Designing a minibinder for a bacterial response regulator domain

The starting design is a 63-residue minibinder that lays two helices against its target, a bacterial response regulatory domain-containing protein.

Target sequence: MKNIVVCIGNGLLSEAIIKMLQNSGEFKPFRVLIQKKSNIANDCEALSADILLLDVSYASGTTMETRLKEVKQVREKIPPCKLVMLCDENSAPDIAREVANAKKDGLIDAFFYSSVTEKYLTAALASL

Starting design: NKKKKKEIKENRQEGKKEFLELLKKPKKKKKAKKLYEALKDYAKVRPELKEVVKEFKKALKEL

Co-folded model of the target and the binder:
Amino acid sequence: MKNIVVCIGNGLLSEAIIKMLQNSGEFKPFRVLIQKKSNIANDCEALSADILLLDVSYASGTTMETRLKEVKQVREKIPPCKLVMLCDENSAPDIAREVANAKKDGLIDAFFYSSVTEKYLTAALASL
Amino acid sequence: NKKKKKEIKENRQEGKKEFLELLKKPKKKKKAKKLYEALKDYAKVRPELKEVVKEFKKALKEL
């Protein structure tokens, strides 16, 4: 069973993903809130995270620059932790392009669009 | 906006490589089959993935 830290600003989406991961029986999910004083790398270490799933969106106030800094800190502190981004390819195709480039550059391990089905997202995360 | 829709379509087409990388990760046939079935379902809402589904089916037969 894998520990997965979920940091997604949209509360309804975050709760849906947590429920999906719990129902799969393959994950122990932990929700971490977006807070200006929080250090996500410390949270991931304390929770023994195998996977970090976080969003990049204008609506949640998370910039790609901020998210890249956070994933760099996690990679440095917890090298085995898989780094996964979720973005909305329809409302923010510029962010989607930046996320895809981060994957290409090796800064993250996977990404998904918010159009992804629950079944595929669960199976893909289990295969990381 | 026509430009935004075109960019979305291009991003989806160029993202096919990411799916091919994920399809190489399962080493056991049972896990690979589960991912294949999930990918087939996802391709119903992202038709550009149908080519990726065909490639994975071929790889699954050899596993």

The binder's first helix runs from target Pro93 toward Phe112, forming salt bridges with target Glu89, Arg97 and Lys103. Its second helix gathers Leu35, Ala38, Leu39 and Tyr42 around target Tyr120. Every complex here is a computed model, and every outcome is a prediction drawn from those models, not a measurement.

Problem: What happens when the binder takes Phe19 to Arg in its first helix and Arg46 to His in a loop?

Solution: The variant is predicted to bind far better and becomes the best design so far. Phe19 touches only target Tyr120, whereas Arg19 keeps that contact, reaches target Phe112, and hydrogen bonds to Tyr120 and the target's Phe111 backbone. Position 46 trades contact with target Tyr113 for a hydrogen bond to target Ser115. The new polar bonds plausibly help, though neither mutation can be credited alone.

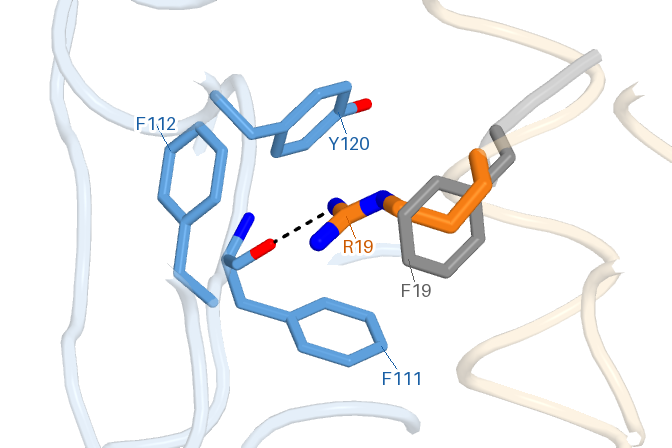
Phe19 to Arg beside target Phe111, Phe112 and Tyr120, with the old side chain gray, the new one orange and target residues blue. These views use one predicted model apiece and draw its polar contacts as dashes; the discussion ignores those that don't recur across predictions.

Problem: With both mutations carried forward, what comes of Lys4 to Met and Ala38 to Ile?

Solution: This pair ranks far worse. Position 4 loses target Pro93, and the binder sits differently, with position 38 leaving target Lys119 and Tyr120 for target Asn42, Asp43 and Ala46. Isoleucine may be too bulky for the space alanine fills.

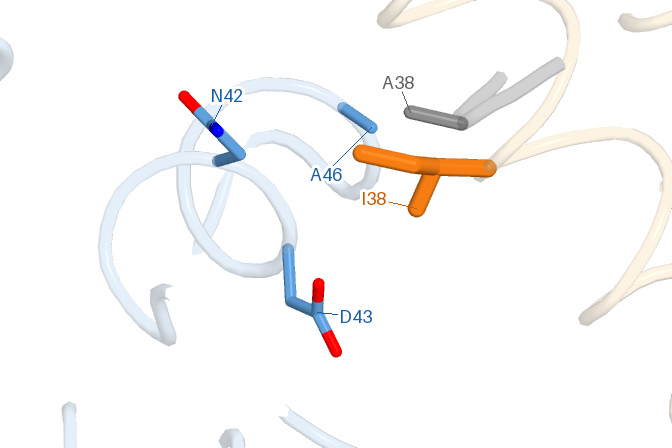
Ala38 to Ile near target Asn42, Asp43 and Ala46, with the old binder laid onto the new pose.

Problem: How does the binder respond to Glu18 to Asp, Leu22 to Glu and Pro26 to Ala?

Solution: These mutations are expected to reduce affinity greatly. The shorter Asp18 keeps the salt bridge to target Lys103 but loses a hydrogen bond to the target's Phe111 backbone. Glu22 also pairs with Lys103, giving up leucine's contact with target Phe112, and Ala26 loses a faint touch on target Ser127. An extra salt bridge apparently cannot repay these losses.

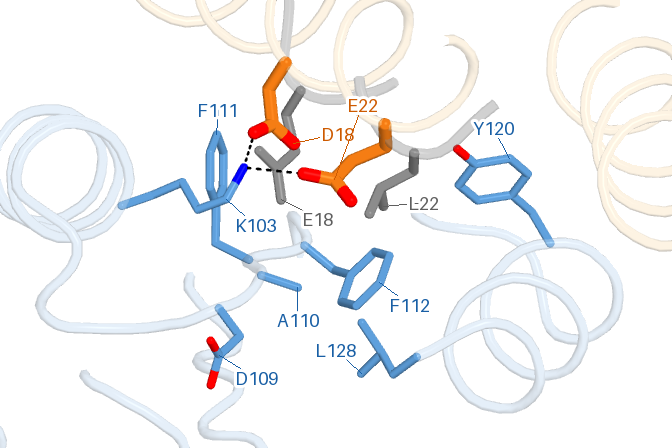
Glu18 to Asp and Leu22 to Glu near target Lys103, Phe111 and Phe112.

Problem: What if Leu22 to Glu comes instead with Ile8 to Asn and Pro26 to Arg?

Solution: Predicted binding is much worse, and the binder cannot be placed reliably. In the best design so far, Ile8 rests against target Asn90 and Pro93, and Leu22 against target Phe112. Making both polar probably sacrifices useful nonpolar contact.

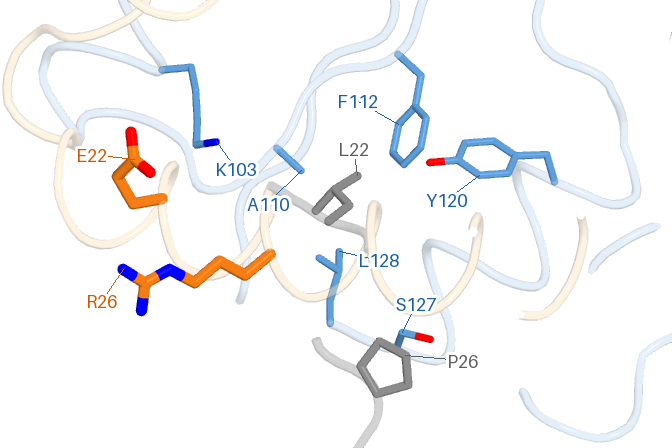
Leu22 to Glu and Pro26 to Arg, overlaid on the earlier pose near target Phe112 and Ser127.

Problem: What follows from Glu14 to Asp and Ala38 to Pro, one in each helix?

Solution: They are predicted to destabilize the complex severely, leaving its geometry uncertain. Glu14 touches target Ala100 and pairs with target Lys104, which aspartate may struggle to reach. Proline, lacking a backbone amide hydrogen, could disturb the helix facing target Tyr120.

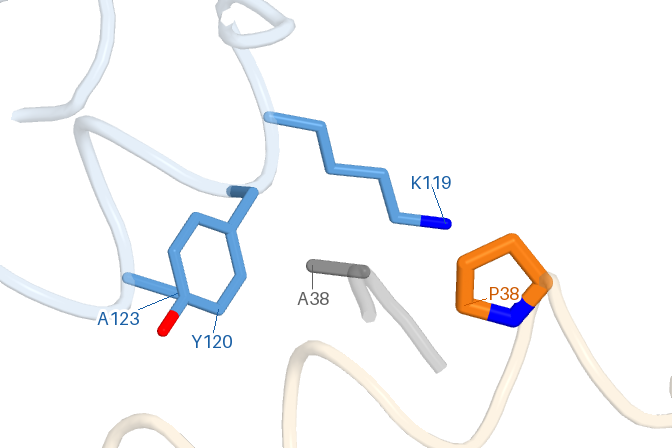
Ala38 to Pro, overlaid on the earlier pose near target Lys119, Tyr120 and Ala123.

Problem: How do Asn11 to Phe, Glu14 to Asp and Leu22 to Glu fare, all in the first helix?

Solution: The variant ranks far worse, with no dependable placement. Asn11 hydrogen bonds to the backbone of target Pro93 and Arg97, which a phenyl ring cannot do. The other two mutations may share the blame.

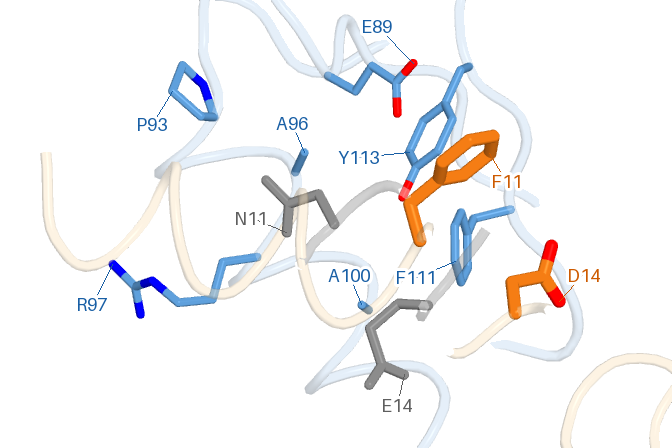
Asn11 to Phe and Glu14 to Asp, overlaid on the earlier pose near target Pro93, Arg97 and Ala100.

Problem: What should we expect from Lys4 to Ile, Glu14 to Val and Tyr42 to His?

Solution: A large drop in affinity is predicted, and the new contacts are uncertain. Valine cannot keep Glu14's salt bridge, and histidine offers less surface than Tyr42 spreads over target Val116, Thr117 and Tyr120. Either loss could matter.

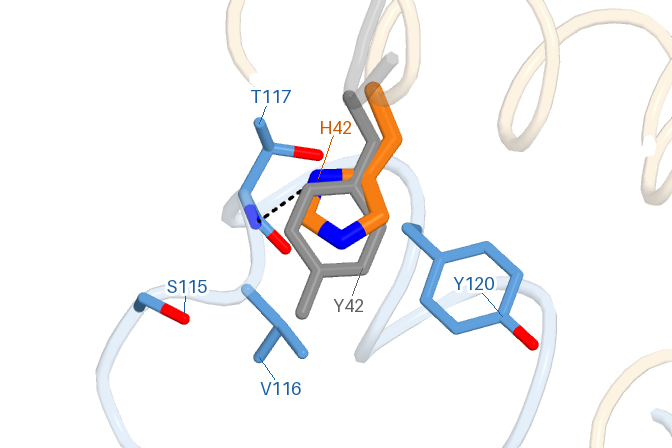
Tyr42 to His beside target Val116, Thr117 and Tyr120.

Problem: Where do Asn11 to Pro and Glu18 to Asp leave the design?

Solution: It is predicted to bind far worse, without settling into a clear position. Proline removes Asn11's side-chain hydrogen bonds and may kink the first helix, while Asp18 has less reach toward target Phe111.

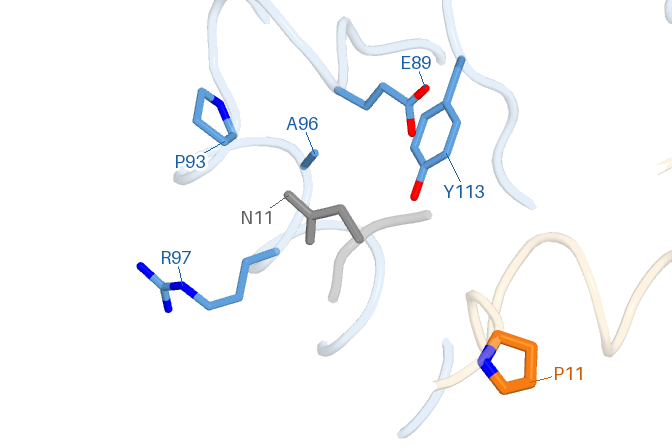
Asn11 to Pro, overlaid on the earlier pose near target Pro93, Arg97 and Tyr113.

Problem: What is the effect of Lys4 to Phe, Gly15 to Ser and Leu39 to Trp?

Solution: The modeled complex is strongly destabilized, and its arrangement is doubtful. Lys4 lies against target Pro93, Gly15 grazes target Phe111 and Tyr113, and Leu39 meets target Tyr120. Added bulk at these sites may crowd the interface.

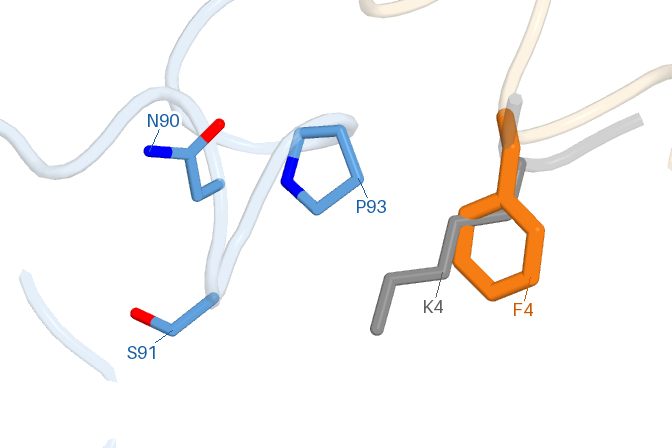
Lys4 to Phe, overlaid on the earlier pose near target Asn90, Ser91 and Pro93.

Problem: How about Glu7 to Leu, Ile8 to Tyr and Arg19 to Met?

Solution: The variant ranks about the same, so its mutations are not kept. Leu7 loses the salt bridge to target Arg97 but still lies against it, and binder Glu10 takes over the pairing. Tyr8 adds a hydrogen bond to the target's Asn90 backbone. Met19 retains contact with target Tyr120 without arginine's hydrogen bonds. Gains and losses seem to cancel.

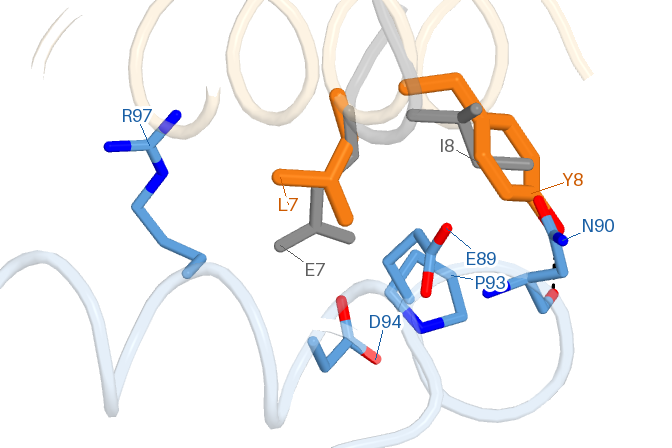
Glu7 to Leu and Ile8 to Tyr beside target Asn90, Pro93 and Arg97.

Problem: What happens with Arg19 to Thr and Leu35 to Tyr?

Solution: Affinity is expected to fall sharply, and no trustworthy pose emerges. Threonine is probably too short to reach target Tyr120 as arginine and methionine do. Leu35 nestles against target Tyr120, Ala123 and Ala124, where tyrosine may not fit.

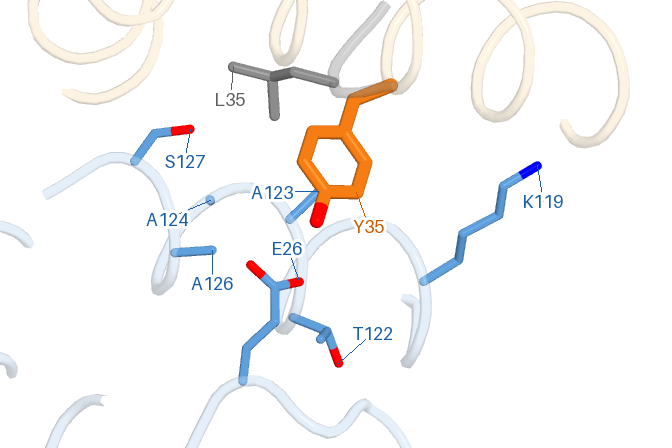
Leu35 to Tyr, overlaid on the earlier pose near target Ala123, Ala124 and Ser127.

Problem: And if the mutations are Asn11 to Tyr and Leu35 to Thr?

Solution: This variant ranks far worse, with its position unresolved. Tyrosine is unlikely to reproduce asparagine's close bonds to the target backbone, and the small, polar threonine would probably cover the target's alanines poorly.

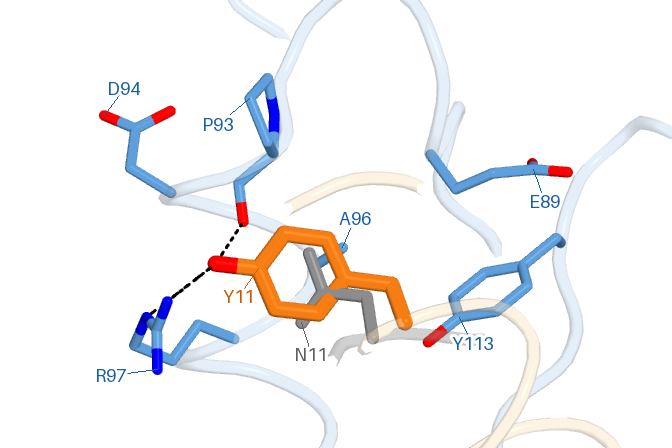
Asn11 to Tyr beside target Pro93, Ala96, Arg97 and Tyr113.

Problem: What do Arg12 to Trp, Glu14 to Ile and Leu35 to Met do together?

Solution: Much weaker binding is predicted, with no reliable contacts to inspect. Arg12's hydrogen bond to target Asn90 is at risk, and Ile14 cannot pair with target Lys104. Methionine keeps position 35 nonpolar, but its own effect cannot be separated.

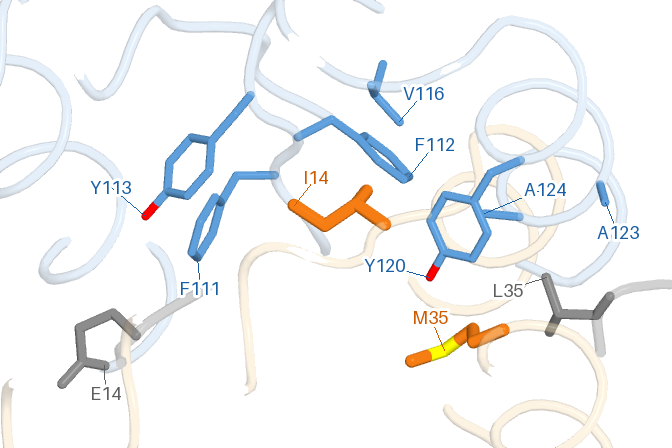
Leu35 to Met and Glu14 to Ile, overlaid on the earlier pose near target Phe111, Tyr120 and Ala124.

Problem: How does a variant with Arg12 to Phe, Lys25 to His and Leu35 to Phe compare?

Solution: It ranks far below the best design so far and has no convincing placement. Phe12 cannot make arginine's hydrogen bond, His25 may lose lysine's contact with target Ser127, and a rigid ring may suit Leu35's niche badly.

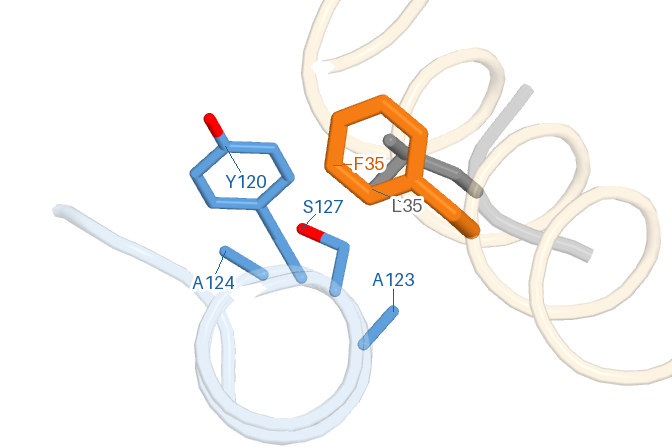
Leu35 to Phe beside target Tyr120, Ala123 and Ala124.

Problem: What results from Arg12 to Lys, Lys31 to Phe and Ala38 to Val?

Solution: The mutations are predicted to destabilize the complex greatly, leaving the pose in doubt. Phenylalanine cannot replace Lys31's hydrogen bond to the target's Ala126 backbone. Valine is bulkier than alanine and less suited to a helix, which may matter so near target Tyr120.

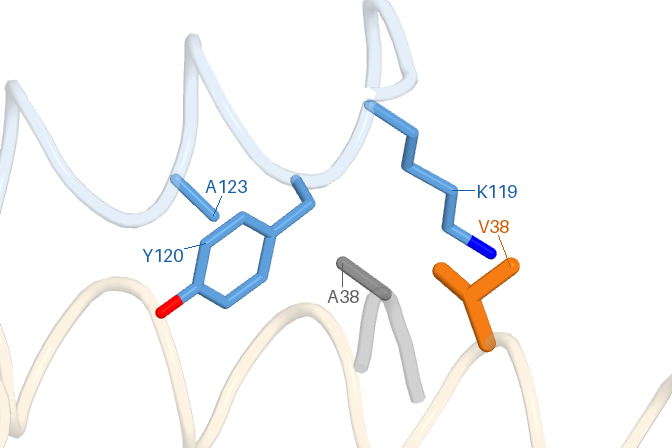
Ala38 to Val, overlaid on the earlier pose near target Lys119, Tyr120 and Ala123.

Problem: What happens when three lysines change, Lys4 to Glu, Lys16 to Val and Lys33 to Glu?

Solution: This set is expected to enhance affinity greatly, and the variant becomes the best design so far. Val16 touches target Tyr120, where Lys16 has no lasting contact. Glu4 still meets target Pro93, and position 33 stays off the interface. The binder shifts, so its Ile8 gains target Glu89 and Tyr113, while its Asn11 exchanges target Pro93 and Ala96 for Ala100. More nonpolar cover for Tyr120 may help, as may less repulsion within this lysine-rich binder, but no mutation is tested alone.

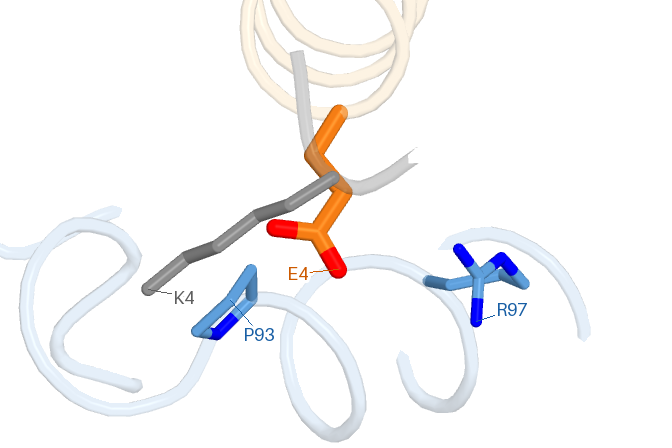
Lys4 to Glu near target Pro93 and Arg97, with the old binder laid onto the new pose.

Problem: Carrying those three forward, what do Leu39 to Asp and Tyr42 to Lys bring?

Solution: The variant is predicted to bind far worse, and where it sits is unclear. Leu39 and Tyr42 both lean on target Tyr120, so charged replacements probably disrupt that nonpolar cluster and are costly to bury.

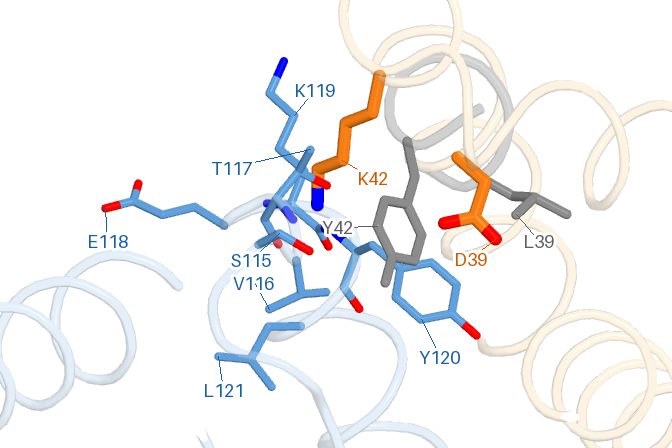
Tyr42 to Lys and Leu39 to Asp, overlaid on the earlier pose near target Val116, Thr117 and Tyr120.

The best design overall carries Lys4 to Glu, Lys16 to Val, Phe19 to Arg, Lys33 to Glu and Arg46 to His. It ranks far better than the start, and its interface is modeled with confidence.

Final design: NKKEKKEIKENRQEGVKERLELLKKPKKKKKAEKLYEALKDYAKVHPELKEVVKEFKKALKEL

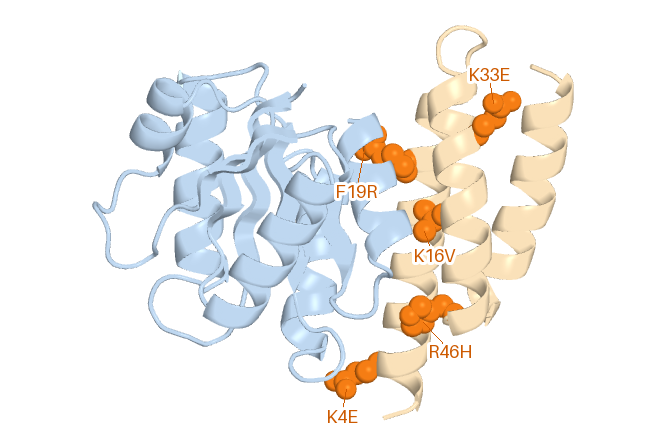
The final complex, with the target pale blue, the binder pale orange and side chains that differ from the start as orange spheres.

The predictions favor a binder that surrounds target Tyr120 with well-fitted, largely nonpolar side chains: valine at 16, leucines at 35 and 39, a small alanine at 38 and an aromatic tyrosine at 42. At a second patch, binder Ile8 covers target Pro93 and Tyr113, with a compact Asn11 alongside. Polar partners complete the interface. Binder Glu7, Arg12 and Glu18 pair with target Arg97, Glu89 and Lys103 respectively, while binder Lys31 and His46 hydrogen bond to the target's Ala126 backbone and Ser115. Binder Arg19 ends up against target Leu128, so its earlier hydrogen bonds appear dispensable.

The predictions disfavor proline within the helices, charges at 39 and 42, larger residues at 38, rings at 11, and replacing Leu35. Because every variant combines mutations, these cautions remain inferences about the individual positions.